Side-chain substitutions in a minibinder against a bacterial thiamine-binding domain protein

The target is a bacterial thiamine-binding protein domain-containing protein.

Target sequence: MLVLFSTFPVDKGESLSSEVARVIQLIDDSGLNYQTTAMGTLIEGEWDQVMALVKQCHMALRQSSRRVYTRLTIDDREGAKDQLTGKVASIETRLGKGIRK

Starting binder sequence: GNYSASEYVLRVVLNDKDGSIIEVEPYSDKTIEKLKKMAVDIINTFIGDEKLAEAIVANPKPVSEVEDGNSRRFVYELDDGKIKEVTIEFYN

Computed backbone of the complex, before any changes:
Amino acid sequence: MLVLFSTFPVDKGESLSSEVARVIQLIDDSGLNYQTTAMGTLIEGEWDQVMALVKQCHMALRQSSRRVYTRLTIDDREGAKDQLTGKVASIETRLGKGIRK
Amino acid sequence: GNYSASEYVLRVVLNDKDGSIIEVEPYSDKTIEKLKKMAVDIINTFIGDEKLAEAIVANPKPVSEVEDGNSRRFVYELDDGKIKEVTIEFYN
């Protein structure tokens, strides 16, 4: 399945870049395929792999930050038989709707 | 299943006492009953208590319940020490 994942501390200024690097390192260490985008990191993986990674990243940031924002959008549709590009476009469209506020 | 009669979007939001937020939104063609099982799995991942996660999803006594057009939102307050509040939302 394809997911769009973002996580970051909301109470830190100058340490944000080091926390972003820390998260990317955890994603890279997971062995899952990923691609960084303007809206977050696209990750390919199975449900259990993705959920474990998301928890790991969120809890890692919580060790050094009191307030962390984490968002995960998942394309888990069994009937979707489109190419990888089609799945990416579908997730990006839903993110546009989900980013209201 | 292959029919759209129960194509809902599930959204689970967990808030802790410090204002941290975990928001998970799976797009799935599963039935609402299977989406509830997915909600249990999401909640359990972060609270580490499967029986509590099952009770939250199974127990229809939320602190707040709102129905607005095509969405239904349920808010549960927890005394888990880590997680303060869980919001479960179904919409299409």
């Amino acid at each position: 399945m394809l997911v769009l994942f973002s996580t970051f501390p909301v109470d830190k200024g100058e340490s944000l870049s080091s926390e972003v690097a820390r998260v990317i390192q955890l994603i890279d260490d997971s062995g899952l395929n990923y691609q960084t985008t303007a809206m977050g990191t696209l990750i390919e993986g199975e449900w259990d792999q993705v959920m474990a990674l998301v928890k790991q990243c969120h809890m890692a940031l919580r060790q050094s930050s009191r307030r962390v924002y984490t968002r995960l959008t998942i394309d888990d549709r069994e009937g979707a038989k489109d190419q990888l590009t089609g799945k990416v476009a579908s997730i990006e469209t839903r993110l546009g709707k989900g980013i209201r506020k | 299943g292959n029919y759209s009669a129960s194509e809902y979007v599930l959204r689970v939001v967990l808030n802790d006492k410090d204002g941290s937020i975990i928001e998970v939104e799976p797009y799935s063609d599963k039935t609402i009953e299977k989406l509830k099982k997915m909600a249990v799995d999401i909640i359990n991942t972060f609270i580490g208590d499967e029986k509590l996660a099952e009770a939250i999803v199974a127990n229809p006594k939320p602190v707040s319940e709102v129905e607005d057009g095509n969405s239904r939102r349920f808010v549960y307050e927890l005394d888990d020490g880590k997680i303060k509040e869980v919001t479960i939302e179904f919409y299409n």

All structures and binding outcomes here are computed predictions, with no measurements behind them.

The first variant changes binder Val24 to Asn and Asp29 to His, a pair predicted to be tolerated. Val24 sits in the binder's second strand, which pairs with a target strand through backbone hydrogen bonds. It rests against target Leu72, which the polar Asn only grazes. In the following loop, His29 gives up contacts with target Arg77 and Glu78, but also removes a negative charge near that glutamate, so loss and relief may offset each other. The starting design remains the template, the best design so far, on which new substitutions are made.

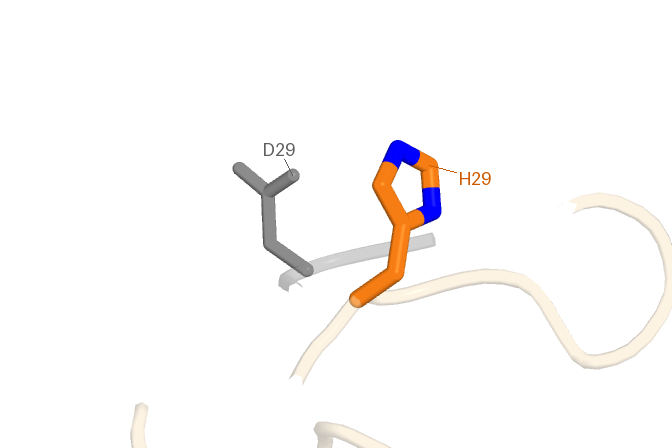
Asp29 to His, with the old binder overlaid on the new pose and no target residue near enough to draw; close-ups show old side chains in gray, new ones in orange and target residues in blue. Here and below, any dashes link polar atoms that lie close in one sampled model; only those that persist from model to model count as bonds in the text.

Changing binder Glu25 to Thr, Tyr27 to Glu and Phe46 to Val is predicted to weaken binding greatly. Thr25 keeps its backbone bonds but loses the salt bridge to target Arg71. Glu27 loses the tyrosine's packing on target Arg77 and Arg94 and its backbone bond to Asp76. In the binder's first helix, Val46 is too short to replace the ring lying on target Met51 and Lys55. Any of these losses could contribute.

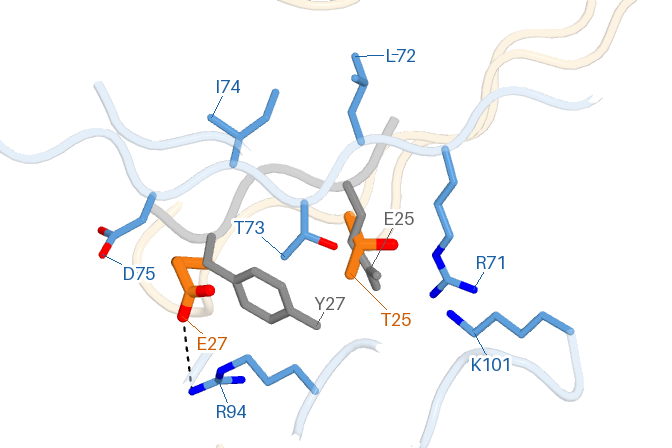
Tyr27 to Glu and Glu25 to Thr, with target residues including Arg71, Ile74, Asp75 and Arg94.

The next variant, binder Tyr27 to Met with Phe46 to Tyr, is predicted to be severely damaging. It yields no reliable model of the complex, so its contacts are unknown. Met removes the ring that lay against the target's arginines, while Tyr adds a hydroxyl that may be awkward beside target Met51.

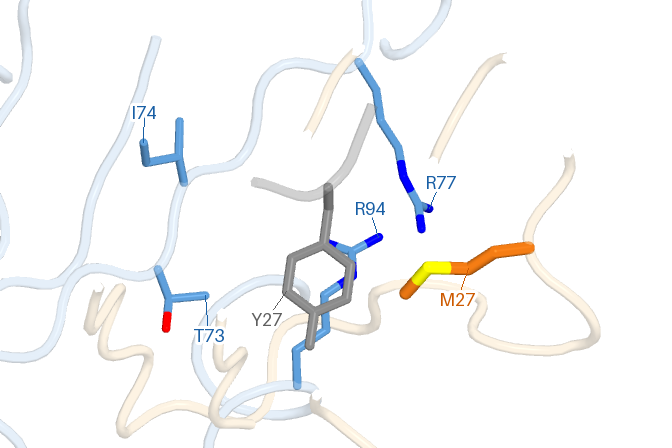
Tyr27 to Met, overlaid on the earlier pose, with target Thr73, Ile74, Arg77 and Arg94.

Binder Glu23 to Tyr and Thr45 to Asp are together predicted to weaken binding sharply. Again the binder cannot be placed with confidence. In the template, Glu23 hydrogen-bonds to target Tyr69 and forms a salt bridge with Arg71, while Thr45 packs against target Met51 and Lys55. A bulky ring at the first site or a charge beside the methionine could be responsible.

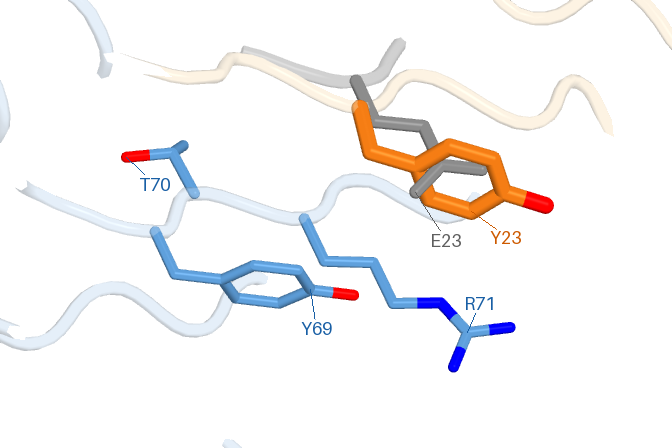
Glu23 to Tyr, with target Tyr69, Thr70 and Arg71.

Replacing binder Asp18 with Glu and Tyr27 with Asp is predicted to weaken binding. The longer Glu18, in a loop, loses the salt bridge to target Arg62, and nearby binder Ser20 loses its hydrogen bonds to the target backbone. Asp27 gains a salt bridge to target Arg77 but gives up the ring's packing and the backbone bond to Asp76. The new charge pair appears insufficient to cover these losses.

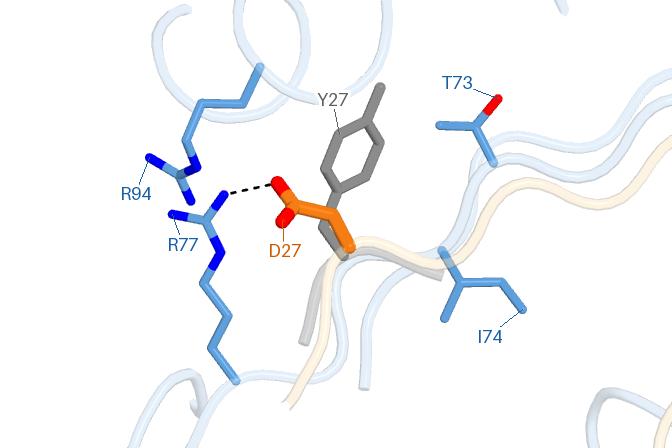
Tyr27 to Asp, with target Thr73, Ile74, Arg77 and Arg94.

A variant carrying binder Asp16 to Glu and Ile22 to Gln is predicted to be highly damaging. No dependable pose emerges. Asp16, in the first strand, had formed a salt bridge with target Arg62, and Ile22 had packed against target His58 and Thr70. Lengthening the acid may misplace its charge, and a polar amide may be a poor substitute for a branched hydrocarbon.

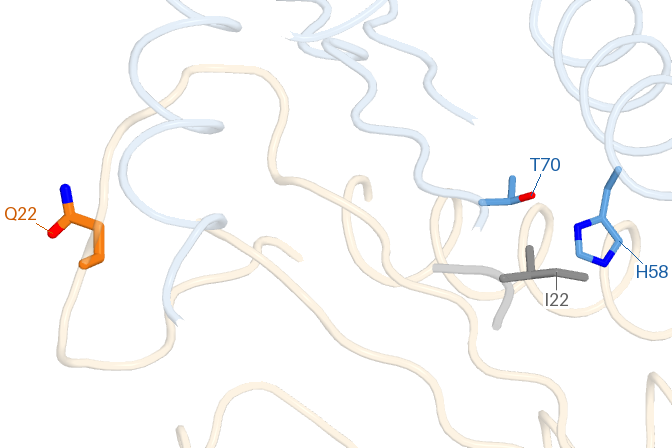
Ile22 to Gln, overlaid on the earlier pose, with target His58 and Thr70.

Binder Ser20 to Arg, combined with Tyr27 to Trp, is predicted to weaken binding drastically. The binder's position is again uncertain. The small Ser20 had hydrogen-bonded to target Arg62 and to the backbone of Arg66 and Val68, so an arginine here would plausibly meet both crowding and like charges. Trp27 remains aromatic, but its larger ring cannot be judged separately.

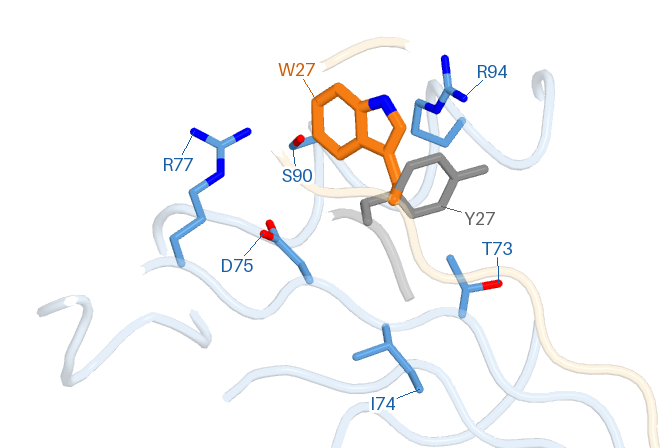
Tyr27 to Trp, with target residues including Thr73, Ile74, Arg77 and Arg94.

Changing binder Ile21 to Thr and Lys34 to Glu is predicted to strengthen binding. Thr21 keeps the backbone bonds to target Val68 and Thr70 and the packing on Tyr69; like Ile, it is beta-branched and suits a strand. Position 34, in the first helix, has no lasting target contact before or after. The contacts do not explain the gain. This variant becomes the template.

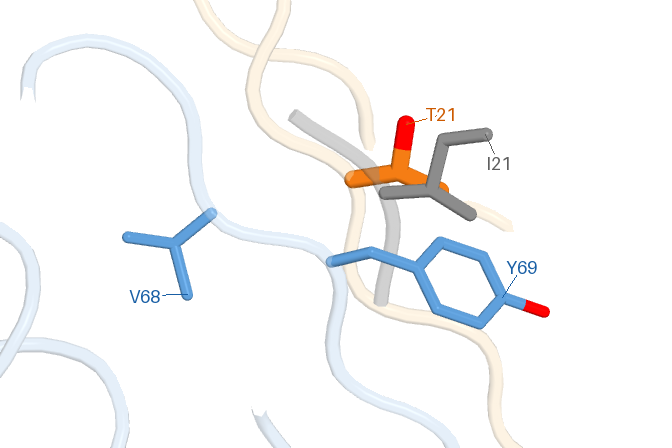
Ile21 to Thr, with target Val68 and Tyr69.

On this template, binder Lys30 to Ile and Ile42 to Val are predicted to be very damaging. Ile30 cannot make the lysine's salt bridge to target Asp76, and the shorter Val42 still reaches target Trp47 but no longer Met51. The binder shifts, and its Ser20 loses hydrogen bonds to the target backbone. Weakening a charged anchor and a hydrophobic one together probably lets the pose drift.

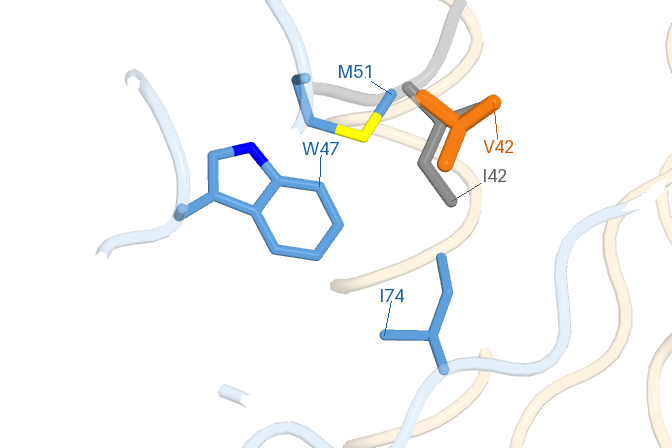
Ile42 to Val, with target Trp47, Met51 and Ile74.

The combination of binder Ser6 to Gly, Phe74 to Leu and Asp80 to Glu is predicted to be advantageous. Positions 6 and 80 lie in loops and position 74 in the fourth strand, and none holds a steady contact with the target. Elsewhere, binder Ile22 regains packing on target Thr70, and binder Tyr27 reaches target Gly98. The benefit may be indirect, through the binder's own conformation. All three substitutions enter the template.

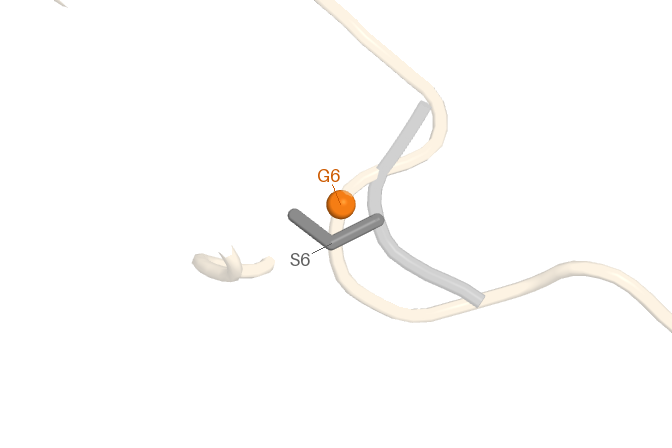
Ser6 to Gly, with no target residue near enough to draw.

Binder Asp16 to Ser with Glu23 to Pro is predicted to weaken binding severely. The complex has no trustworthy model. Ser lacks the charge that paired with target Arg62. Proline lacks the amide hydrogen needed for the full backbone pairing of position 23 with target Thr70 and Leu72, so it probably interrupts the shared sheet.

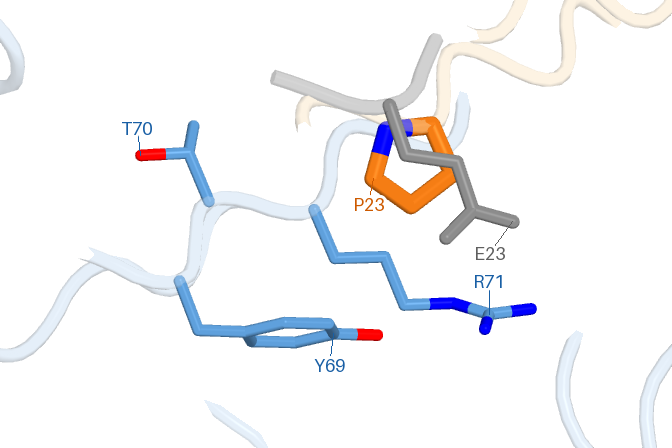
Glu23 to Pro, with target Tyr69, Thr70 and Arg71.

Enlarging binder Val24 to Leu and Ile42 to Phe is predicted to be damaging. Leu24 now reaches target Trp47 and Ile74 as well as Leu72. Phe42, however, leaves target Trp47 and Met51 for Leu72, and binder Pro26 and Thr45 lose their packing on target Ile74 and Met51, respectively. The two larger side chains seem to compete for the same hydrophobic patch.

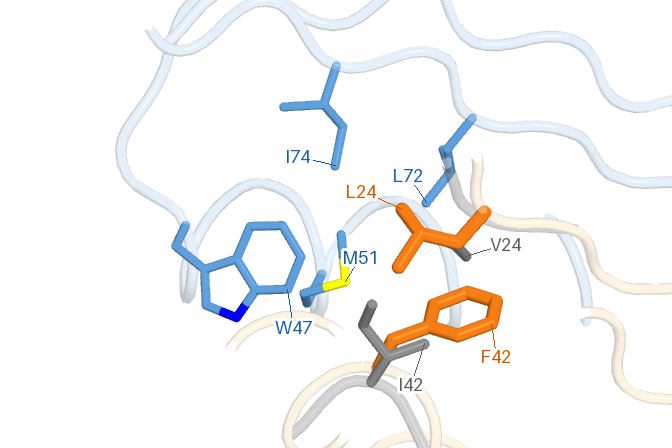
Val24 to Leu and Ile42 to Phe, with target Trp47, Met51, Leu72 and Ile74.

With binder Asp18 changed to Asn and Pro26 to Arg, predicted binding is essentially unchanged. The neutral Asn18 loses salt bridges to target Arg62 and Arg66. Arg26 keeps the proline's contact with target Ile74, reaches Trp47 and forms a salt bridge with Asp76. Gains at one end of the strand may balance losses at the other, and the template is retained.

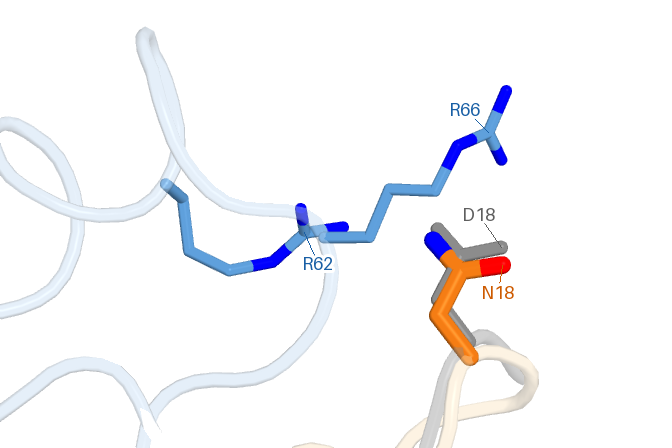
Asp18 to Asn, with target Arg62 and Arg66.

Substituting binder Glu23 to Trp and Ser28 to His is predicted to weaken binding markedly. Trp23 keeps the backbone pairing and lies against target Tyr69 and Arg71, but loses the glutamate's polar contacts. At the strand's end, His28 only brushes target Asp76, where Ser had fitted closely. Binder Pro26 loses its packing on target Ile74, and binder Tyr27 its backbone bond to target Asp76, suggesting that this end loosens.

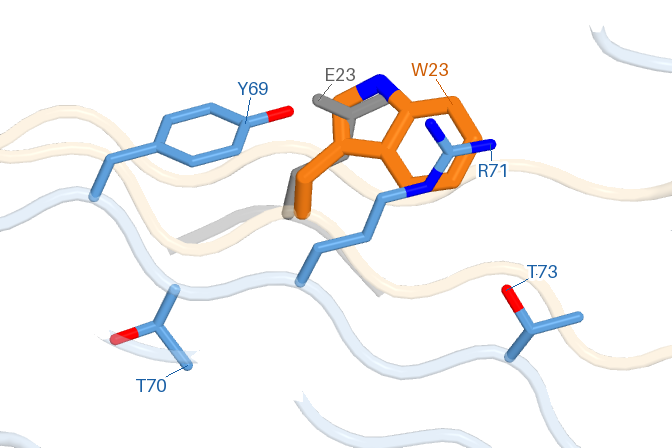
Glu23 to Trp, with target Tyr69, Thr70, Arg71 and Thr73.

Binder Ser28 to Asp and Thr45 to Gln are predicted to do substantial damage. Asp28 puts a negative charge near target Asp75, and Gln45 keeps contact with target Met51 but no longer packs on Lys55. Binder Pro26 and Tyr27 lose the same contacts with target Ile74 and Asp76 as they did alongside His28. This recurrence suggests that position 28 needs a small, neutral side chain.

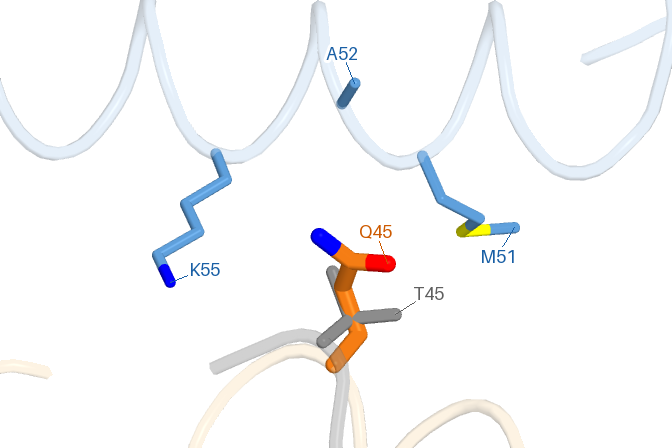
Thr45 to Gln, with target Met51, Ala52 and Lys55.

The pair binder Glu23 to Leu and Asp29 to Ser is predicted to be tolerated. Leu23 loses the hydrogen bond to target Tyr69 and the salt bridge to Arg71, yet still packs on that arginine and maintains the backbone pairing. Ser29, like His earlier, makes no persistent contact. Neither acid appears essential, and the template stays as it is.

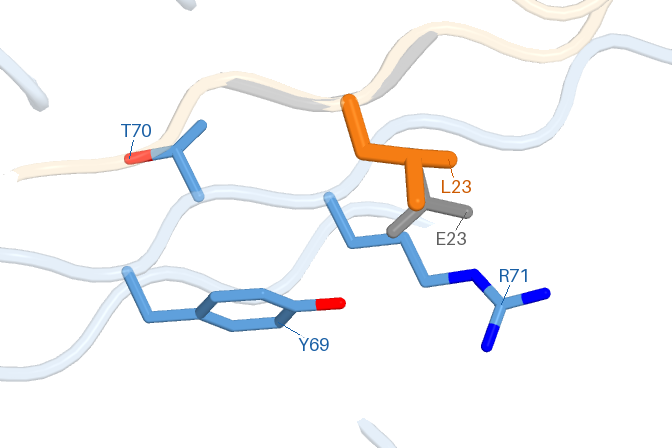
Glu23 to Leu, with target Tyr69, Thr70 and Arg71.

Changing binder Pro26 to Val and Lys82 to Pro is predicted to strengthen binding. Val26 packs on target Ile74 as proline did, and binder Ser28 gains a hydrogen bond to target Asp76, although binder Tyr27 loses contact with target Gly98. Position 82 lies in a loop and has no steady target contact. Valine may regularize the strand, or proline may stiffen the loop, but their effects cannot be separated. Both join the template.

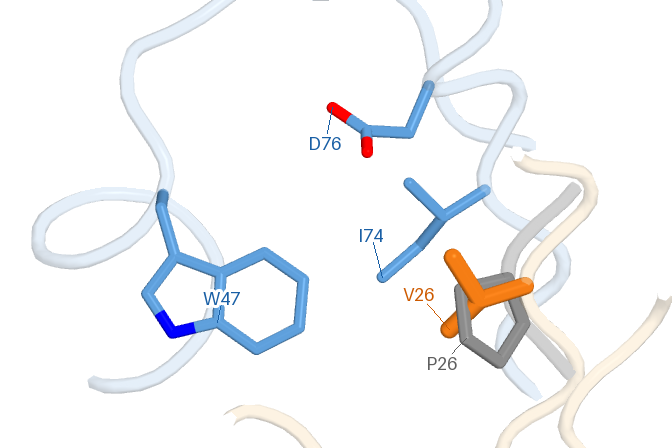
Pro26 to Val, with target Trp47, Ile74 and Asp76.

A variant with binder Asp18 to Glu, Thr21 to Val and Glu23 to Val is predicted to leave binding much the same. Glu18 keeps a salt bridge to target Arg66 but loses the one to Arg62. Both valines preserve the backbone pairing and rest against target Tyr69, as befits strand-forming residues. Since Glu18 is accepted here, its earlier pairing with Asp27 may have suffered mainly from the loss of Tyr27. The template is unchanged.

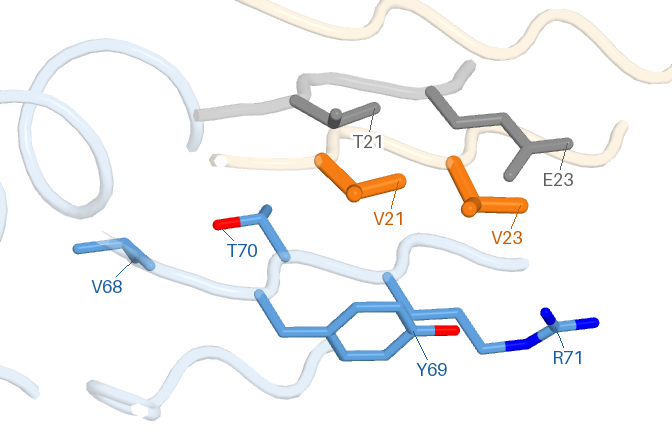
Glu23 to Val and Thr21 to Val, with target Val68, Tyr69, Thr70 and Arg71.

The best design therefore carries Ser6 to Gly, Ile21 to Thr, Pro26 to Val, Lys34 to Glu, Phe74 to Leu, Asp80 to Glu and Lys82 to Pro. It has a confidently modelled interface and is predicted to bind far more strongly than the starting design.

Final binder sequence: GNYSAGEYVLRVVLNDKDGSTIEVEVYSDKTIEELKKMAVDIINTFIGDEKLAEAIVANPKPVSEVEDGNSRRLVYELDEGPIKEVTIEFYN

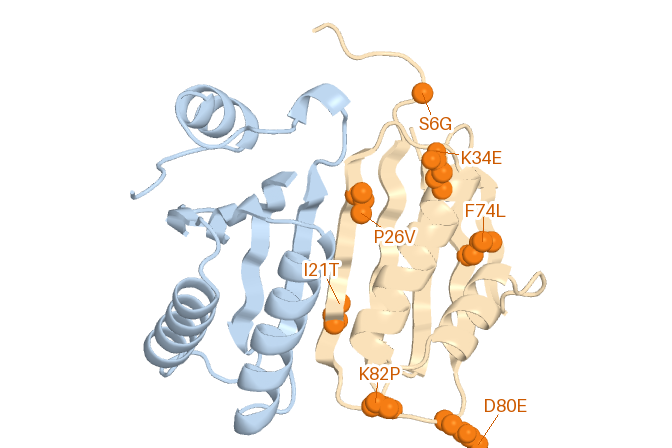
The final complex, with the target in pale blue, the binder in pale orange and side chains that differ from the start as orange spheres.

For this target, the predictions favor an unbroken binder strand, residues 20 to 27, hydrogen-bonded along the target backbone from Arg66 to Arg77. Beta-branched residues suit binder positions 21, 22, 24 and 26. Position 23 accepts Glu, Leu or Val, whereas every variant with proline or an aromatic ring there fares poorly. Tyr27 is best kept against target Arg77, with small serines at binder positions 20 and 28.

Charge is favored at the strand's ends: binder Asp16 and the more adaptable Asp18 face target Arg62 and Arg66, while binder Lys30 meets target Asp76. Alongside, binder Met38, Ile42, Thr45 and Phe46 cover the target helix bearing Trp47, Met51 and Lys55 with largely nonpolar surfaces. The predictions argue against overfilling or shrinking this packing, and against placing a like charge beside target Arg62 or Asp75. Because substitutions always come in groups, these preferences remain inferences. Every predicted gain preserves the main contacts and includes a change away from the interface, so the rest of the binder also deserves attention.